User: The target is the DUF7674 domain-containing protein from Bradyrhizobium.

Target sequence: MGDLHRSIFLKELKDTFPDLTTAINAQHGLLHLEMGVFAGFVQRAITLGNTKDVASCFKLAEKYYRDGNDHLKNAIGVSFIEHLDLRNARWAWELLGSVLKREYLQLVDAGMAKSLPYL

Starting minibinder: SIDYFQRLQDLGEEMERLIEVYKALGISGPEELAVFKVQAEFLIDAFERRAKLAMALAEKGKEIYEKHKSELEKLKSLEA

Structure prediction before any mutation:
Amino acid sequence: MGDLHRSIFLKELKDTFPDLTTAINAQHGLLHLEMGVFAGFVQRAITLGNTKDVASCFKLAEKYYRDGNDHLKNAIGVSFIEHLDLRNARWAWELLGSVLKREYLQLVDAGMAKSLPYL
Amino acid sequence: SIDYFQRLQDLGEEMERLIEVYKALGISGPEELAVFKVQAEFLIDAFERRAKLAMALAEKGKEIYEKHKSELEKLKSLEA
Repeated sequence: MGDLHRSIFLKELKDTFPDLTTAINAQHGLLHLEMGVFAGFVQRAITLGNTKDVASCFKLAEKYYRDGNDHLKNAIGVSFIEHLDLRNARWAWELLGSVLKREYLQLVDAGMAKSLPYL
Repeated sequence: SIDYFQRLQDLGEEMERLIEVYKALGISGPEELAVFKVQAEFLIDAFERRAKLAMALAEKGKEIYEKHKSELEKLKSLEA
């Protein structure tokens, strides 16, 4: 509960998707930029219809959003969830965890994220 | 609920850290400059969008306060 931090998250991310390591390391330890790399990867997986990778990534994001410290939660909200384009990917929305679904809808209400036509 | 001011502050601090990184490292050539521009634009876009929202919320709060200031002052006077 709030005990997970940046380095634990990044280790699990890099262990699961080693090909992201170089891009993540290029961000100089800046969490919002590292999260942006993750968001870009997930958006590409959504575009390609890679259900397995998207499900794994959404599970990872949900875990660290629930149990991360404040800085990690902020980065997942601002630099991951807000950057996803789910308008044409109901299947990806259905894979998103309930807490992150709520975060996304709050961002829509705030004008920060795009509304979803199938909801 | 979403803490718009905390998220704005967090982005501001990351912008400061990015500046400090590139002051220390320098930028050597067009490829490094392109990477810096992508990083900077990512943070600038996120910060400006949230700053605009934060300023709109602050203005709305000010408007509500001014609208009901007389009721507030009346209740304080009656309570005294």

Reply: Every structure and effect on binding here comes from a model's prediction of the interface, not from measurement.

User: What does L18→M do to the starting binder?

Reply: L18, in the binder's first helix, rests against target L30. Methionine is expected to enhance affinity, so this variant becomes the baseline. M18 still touches L30, while binder Q6 and R7 gain hydrogen bonds to target D70 and Y65, respectively, and binder E14 and R17 each give up a contact. The more flexible side chain may let the helix settle more favorably.

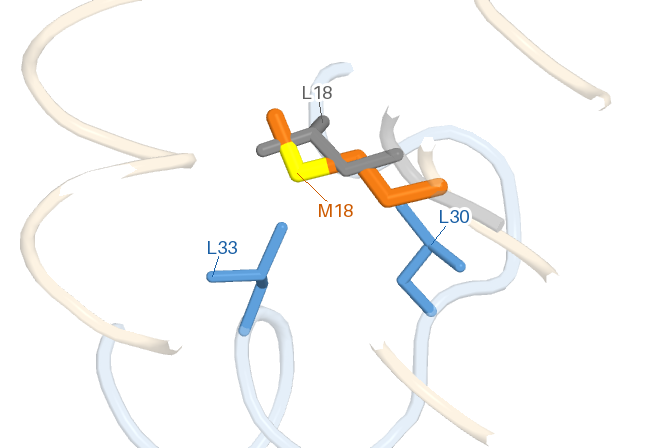
L18→M is shown with the old side chain in gray, the new one in orange, and target L30 and L33 in blue. Each close-up shows one of several predicted models, with close polar atoms joined by dashes; the discussion ignores those that don't recur across predictions.

User: What about Q39→T in the second helix?

Reply: Q39 hydrogen-bonds to target Q27 and the backbone of A26, and lies against L33. Predicted affinity falls sharply, and Q39 stays. Threonine keeps only the L33 contact, and farther away binder I2 loses its hold on target E103, Q106 and L107. The shorter side chain probably cannot reach the polar partners that position this helix.

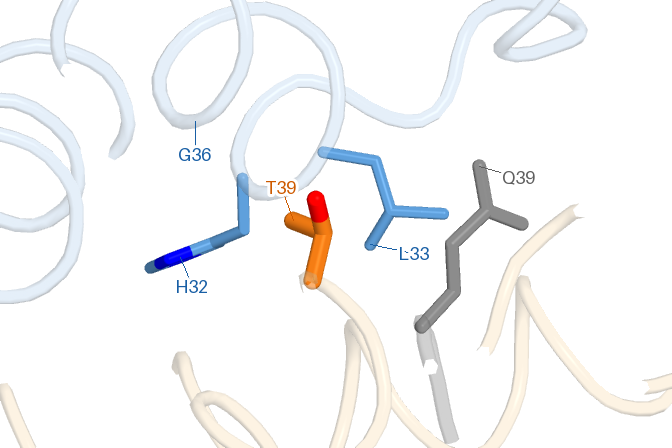
Q39→T appears near target H32, L33 and G36, with the old binder laid onto the new pose.

User: How does L53→Y compare with the baseline?

Reply: L53, farther along the second helix, touches target M112. The variant scores about level with the baseline and is not kept. Tyrosine contacts both M112 and target A110, so there seems to be room for a ring here, though little to gain from one.

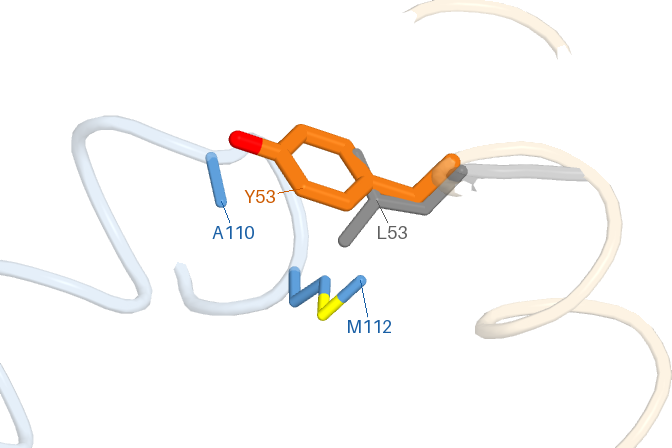
L53→Y is shown beside target A110 and M112.

User: What happens with D10→S?

Reply: D10, in the first helix, hydrogen-bonds to target H32 and H71 and sits against H71 and N74. The serine variant is predicted to bind worse. It retains the H32 bond and the N74 contact but lets go of H71, and binder Q6 loses its bond to target D70. Aspartate's carboxylate can bridge both histidines, which a lone hydroxyl probably cannot.

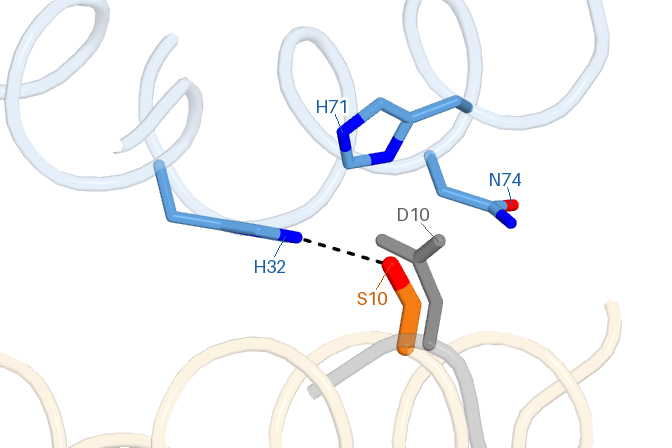
D10→S is drawn with target H32, H71 and N74.

User: And D10→H?

Reply: This replaces the same aspartate between target H32 and H71, and the variant scores below the baseline. The new histidine leans on target D70 and H71 and hydrogen-bonds to N74, but bonds to neither target histidine. Its new contacts apparently do not make up for the lost bridge and negative charge.

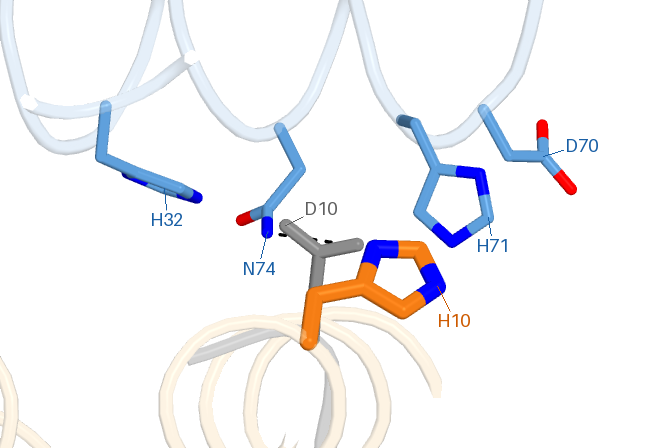
D10→H appears among target H32, D70, H71 and N74.

User: How about D10→T?

Reply: Again the edit removes the aspartate bonded to target H32 and H71. It is expected to reduce affinity greatly, so D10 remains. Like serine, threonine bonds to H32 and touches N74 while losing H71. Those contacts do not explain why it fares worse than serine, though its branch near the backbone may sit poorly in the helix.

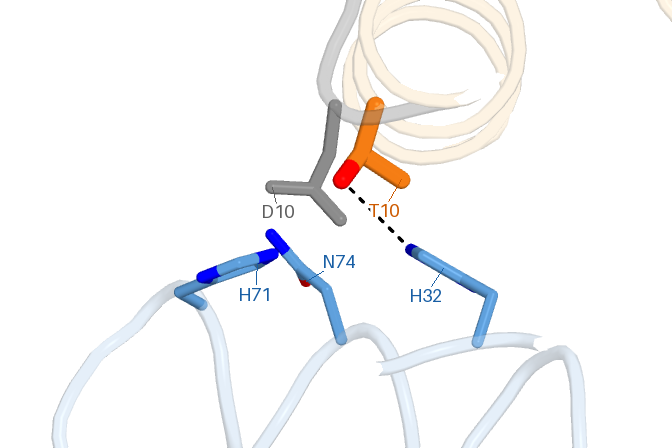
D10→T is shown with target H32, H71 and N74.

User: What is the prediction for V21→F?

Reply: V21, late in the first helix, rests on target H28. The variant scores far below the baseline and is set aside. Phenylalanine still touches H28, but binder L25 no longer does, and binder R17 loses a hydrogen bond to target H71. The bulky ring may keep neighboring residues away from this target loop.

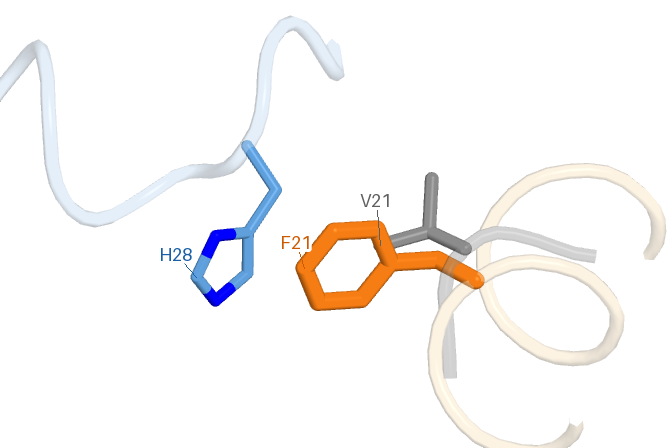
V21→F is drawn next to target H28.

User: What does E14→N do?

Reply: E14, in the middle of the first helix, lies against target L30 and H32 and hydrogen-bonds to the backbone of L31 and H32. Predicted affinity falls steeply, so E14 stays. Asparagine keeps the packing and the H32 bond but misses L31, while binder D10 and R17 each lose an interaction with target H71. It may be too short to fill this site without disturbing its neighbors.

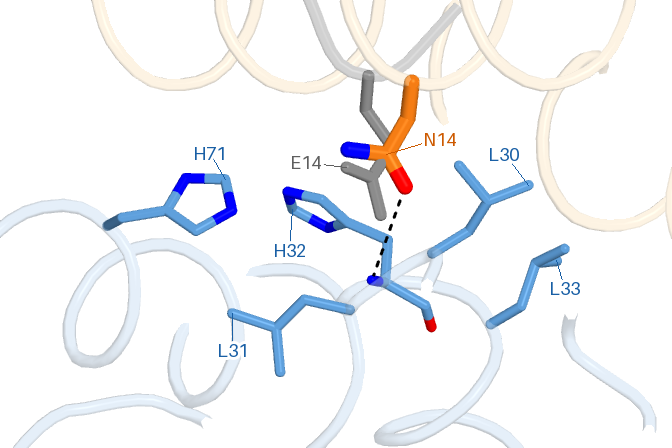
E14→N appears with target L30, L31, H32, L33 and H71.

User: How does R50→Y fare?

Reply: R50, in the second helix, forms a salt bridge with target E82 and touches V78 and M112. The tyrosine variant is predicted to bind better and becomes the baseline, with M18 retained. Y50 packs against all three target residues and hydrogen-bonds to E82, and binder Q6 gains a bond to target N74. The ring probably suits this partly hydrophobic patch, while the hydroxyl still gives E82 a polar partner.

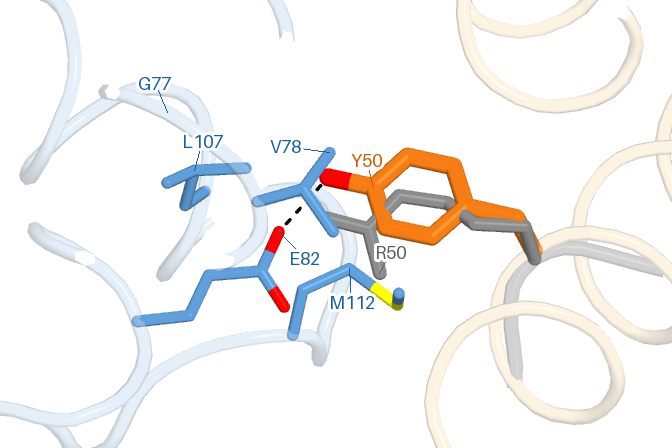
R50→Y is shown with target G77, V78, E82, L107 and M112.

User: What about R7→D on that baseline?

Reply: R7, in the first helix, runs along target N74 and V78 and forms a salt bridge with E103. The edit is expected to reduce affinity substantially and is dropped. Aspartate keeps only the V78 contact, and binder I2, Y4 and Q6 each lose an interaction. Both the shorter reach and a negative charge near E103 could be responsible, and this variant does not separate them.

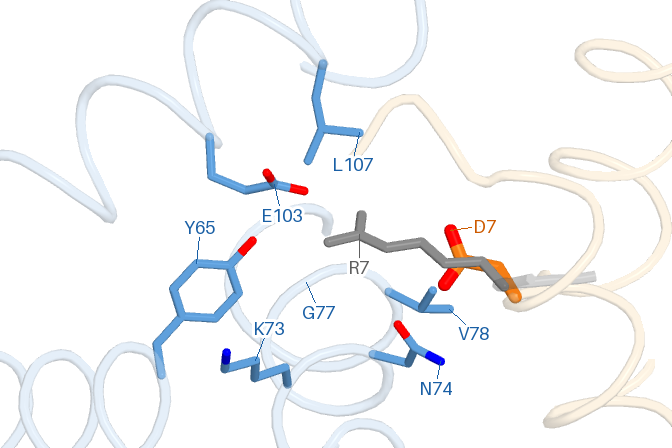
R7→D is drawn with target residues including N74, V78 and E103.

User: And Y50→F?

Reply: Y50 contacts target V78, E82 and M112, with a hydrogen bond to E82. Predicted affinity falls, so tyrosine stays. Phenylalanine still meets V78 and M112 but no longer engages E82. Since the two side chains differ only by a hydroxyl, that group likely accounts for part of tyrosine's advantage.

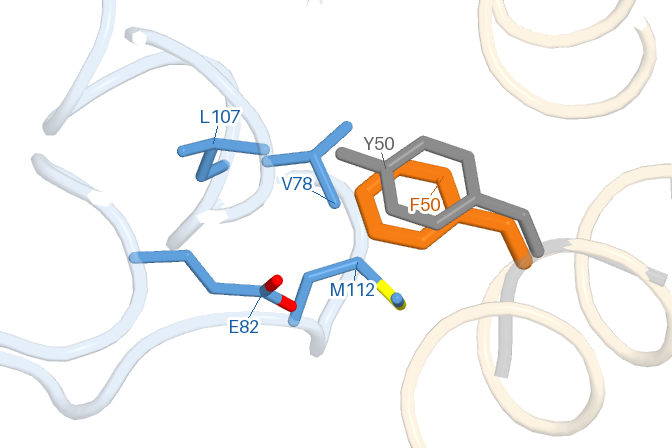
Y50→F appears beside target V78, E82, L107 and M112.

User: What happens with E79→I?

Reply: Binder E79 lies in the third helix and has no consistent contact with the target. Predicted affinity rises, and I79 joins M18 and Y50 in the baseline. Isoleucine makes no lasting contact either, so the interface does not explain the result. An indirect effect on the binder's own fold is possible.

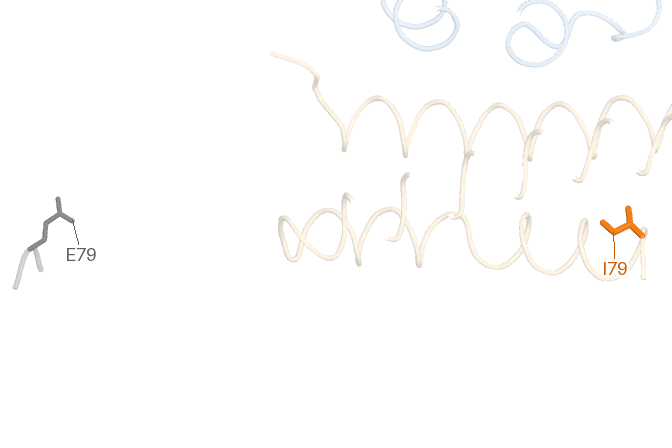
E79→I is shown with the old binder laid onto the new pose and no target residue near enough to draw.

User: How does L43→K compare?

Reply: L43, in the second helix, sits against target L33. The lysine variant scores below the baseline and is not kept. K43 leaves L33 to touch target H32 and hydrogen-bond to target S79, while binder L11 loses its contact with H32. The new bond probably does not repay the cost of putting a charge where two leucines met.

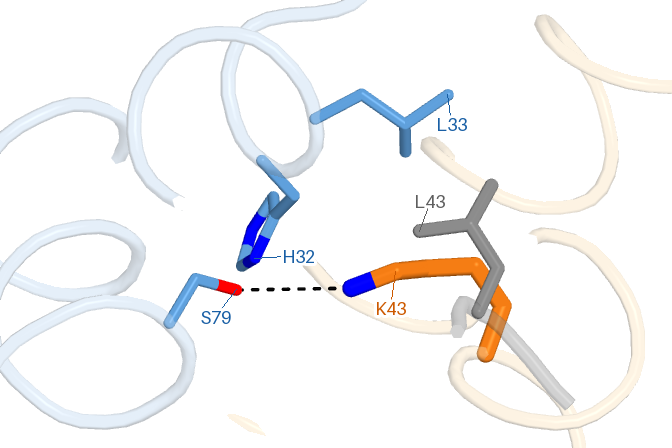
L43→K is drawn with target H32, L33 and S79.

User: What does S1→F do?

Reply: S1, at the binder's N-terminus, only grazes target Q106. Predicted affinity is essentially unchanged, and serine stays. Phenylalanine makes equally little contact with Q106, suggesting that this end of the chain does not hold the ring against a useful surface.

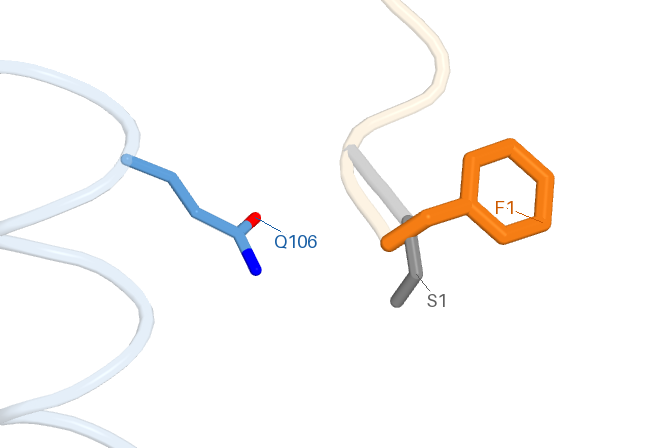
S1→F appears near target Q106.

User: And R17→K?

Reply: In the current baseline, R17 of the first helix has only marginal contact with target L30 and H71. The variant is predicted to bind about as well and is not carried forward. Lysine brushes the same residues, as might be expected when one long, positive side chain replaces another at the rim of an interface.

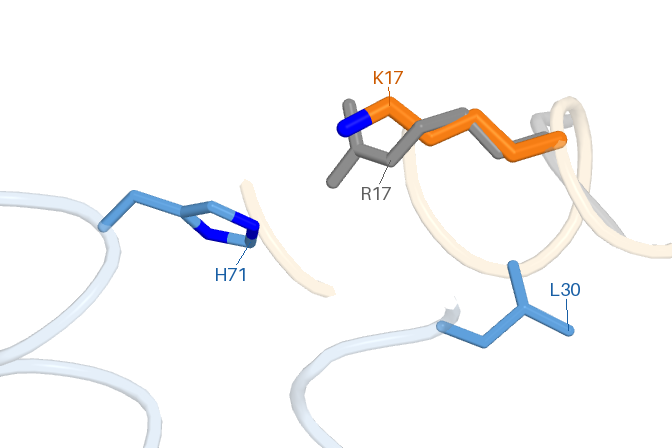
R17→K is shown with target L30 and H71.

User: What is the prediction for Y50→R, with I79 in place?

Reply: Y50 still lies against target V78, E82 and M112 and bonds to E82. Restoring arginine is expected to reduce affinity markedly, so Y50 remains. The salt bridge returns and the V78 and M112 contacts persist, but the packing against E82 goes, and binder Q6 loses interactions with target D70 and N74. This supports the idea that a hydroxyl-bearing ring suits the site better than a flexible positive charge.

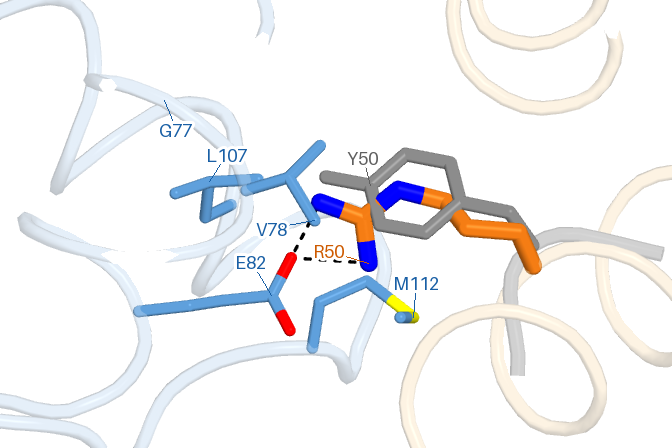
Y50→R appears among target G77, V78, E82, L107 and M112.

User: How about I2→V?

Reply: I2, in the binder's opening loop, touches target E103, Q106 and L107. The variant scores much like the baseline, which keeps isoleucine. Valine reaches only Q106, and binder Y4 loses contact with target A110, while binder R17 gains a bond to target H71. The lost packing may matter little, or the new bond may offset it.

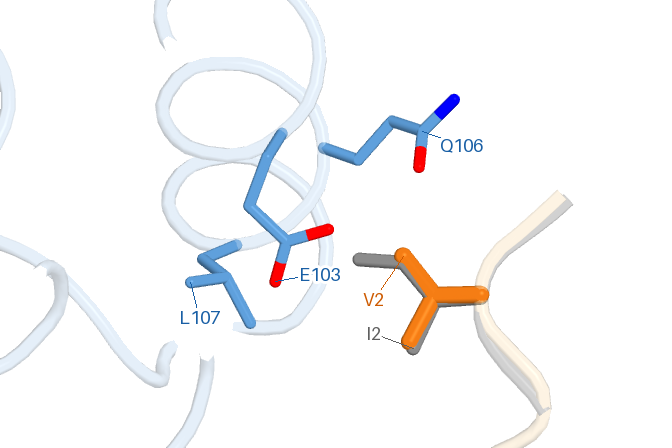
I2→V is drawn beside target E103, Q106 and L107.

User: What does E14→M do?

Reply: E14 rests on target L30 and H32 and bonds to the backbone of L31 and H32. Predicted affinity holds about steady, and the baseline keeps E14. Methionine makes neither hydrogen bond but packs against L30, L31 and H32. Taken with the asparagine variant, this suggests that reach matters more than charge here, and that nonpolar contact can stand in for the bonds.

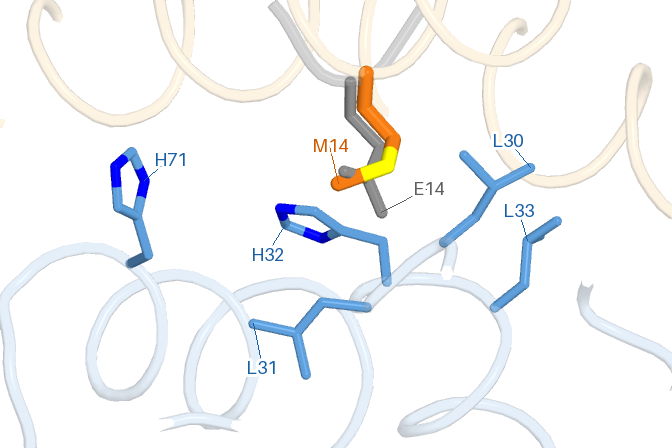
E14→M is shown with target L30, L31, H32, L33 and H71.

User: Which variant ranks highest overall?

Reply: The one carrying L18→M, R50→Y and E79→I. It is predicted to bind far better than the starting binder, and its interface is modelled with confidence.

Its sequence is: SIDYFQRLQDLGEEMERMIEVYKALGISGPEELAVFKVQAEFLIDAFERYAKLAMALAEKGKEIYEKHKSELEKLKSLIA

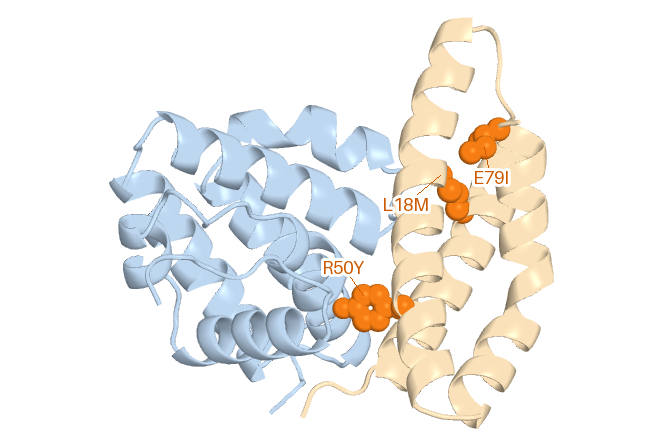
The whole complex is shown with the target in pale blue, the binder in pale orange, and the side chains that differ from the start as orange spheres.

User: What does this target want from a binder?

Reply: The predictions favor two helices that combine nonpolar packing with well-placed polar groups. On the binder's first helix, they favor arginine at position 7 to reach target E103 and aspartate at 10 to bridge target H32 and H71. Along the target's H28 to H32 stretch, they prefer a long side chain at binder position 14, either glutamate or methionine, with methionine over leucine at 18 and a compact valine at 21.

On the second helix, they favor glutamine at 39 to bond with target A26 and Q27, leucine at 43 against target L33, and tyrosine at 50 to cover target V78 and M112 while bonding to E82. Binder L11, F42 and R49 also sit in the modelled interface, but no variant tests them. Binder positions 1, 2, 17 and 53 tolerate the edits tried, and isoleucine is preferred at 79 for reasons the contacts do not reveal.

The predictions argue against shortening binder residue 14 or 39, reversing the charge at 7, giving up the carboxylate at 10, placing a bulky ring at 21 or a lysine at 43, and trading the tyrosine at 50 for phenylalanine or arginine.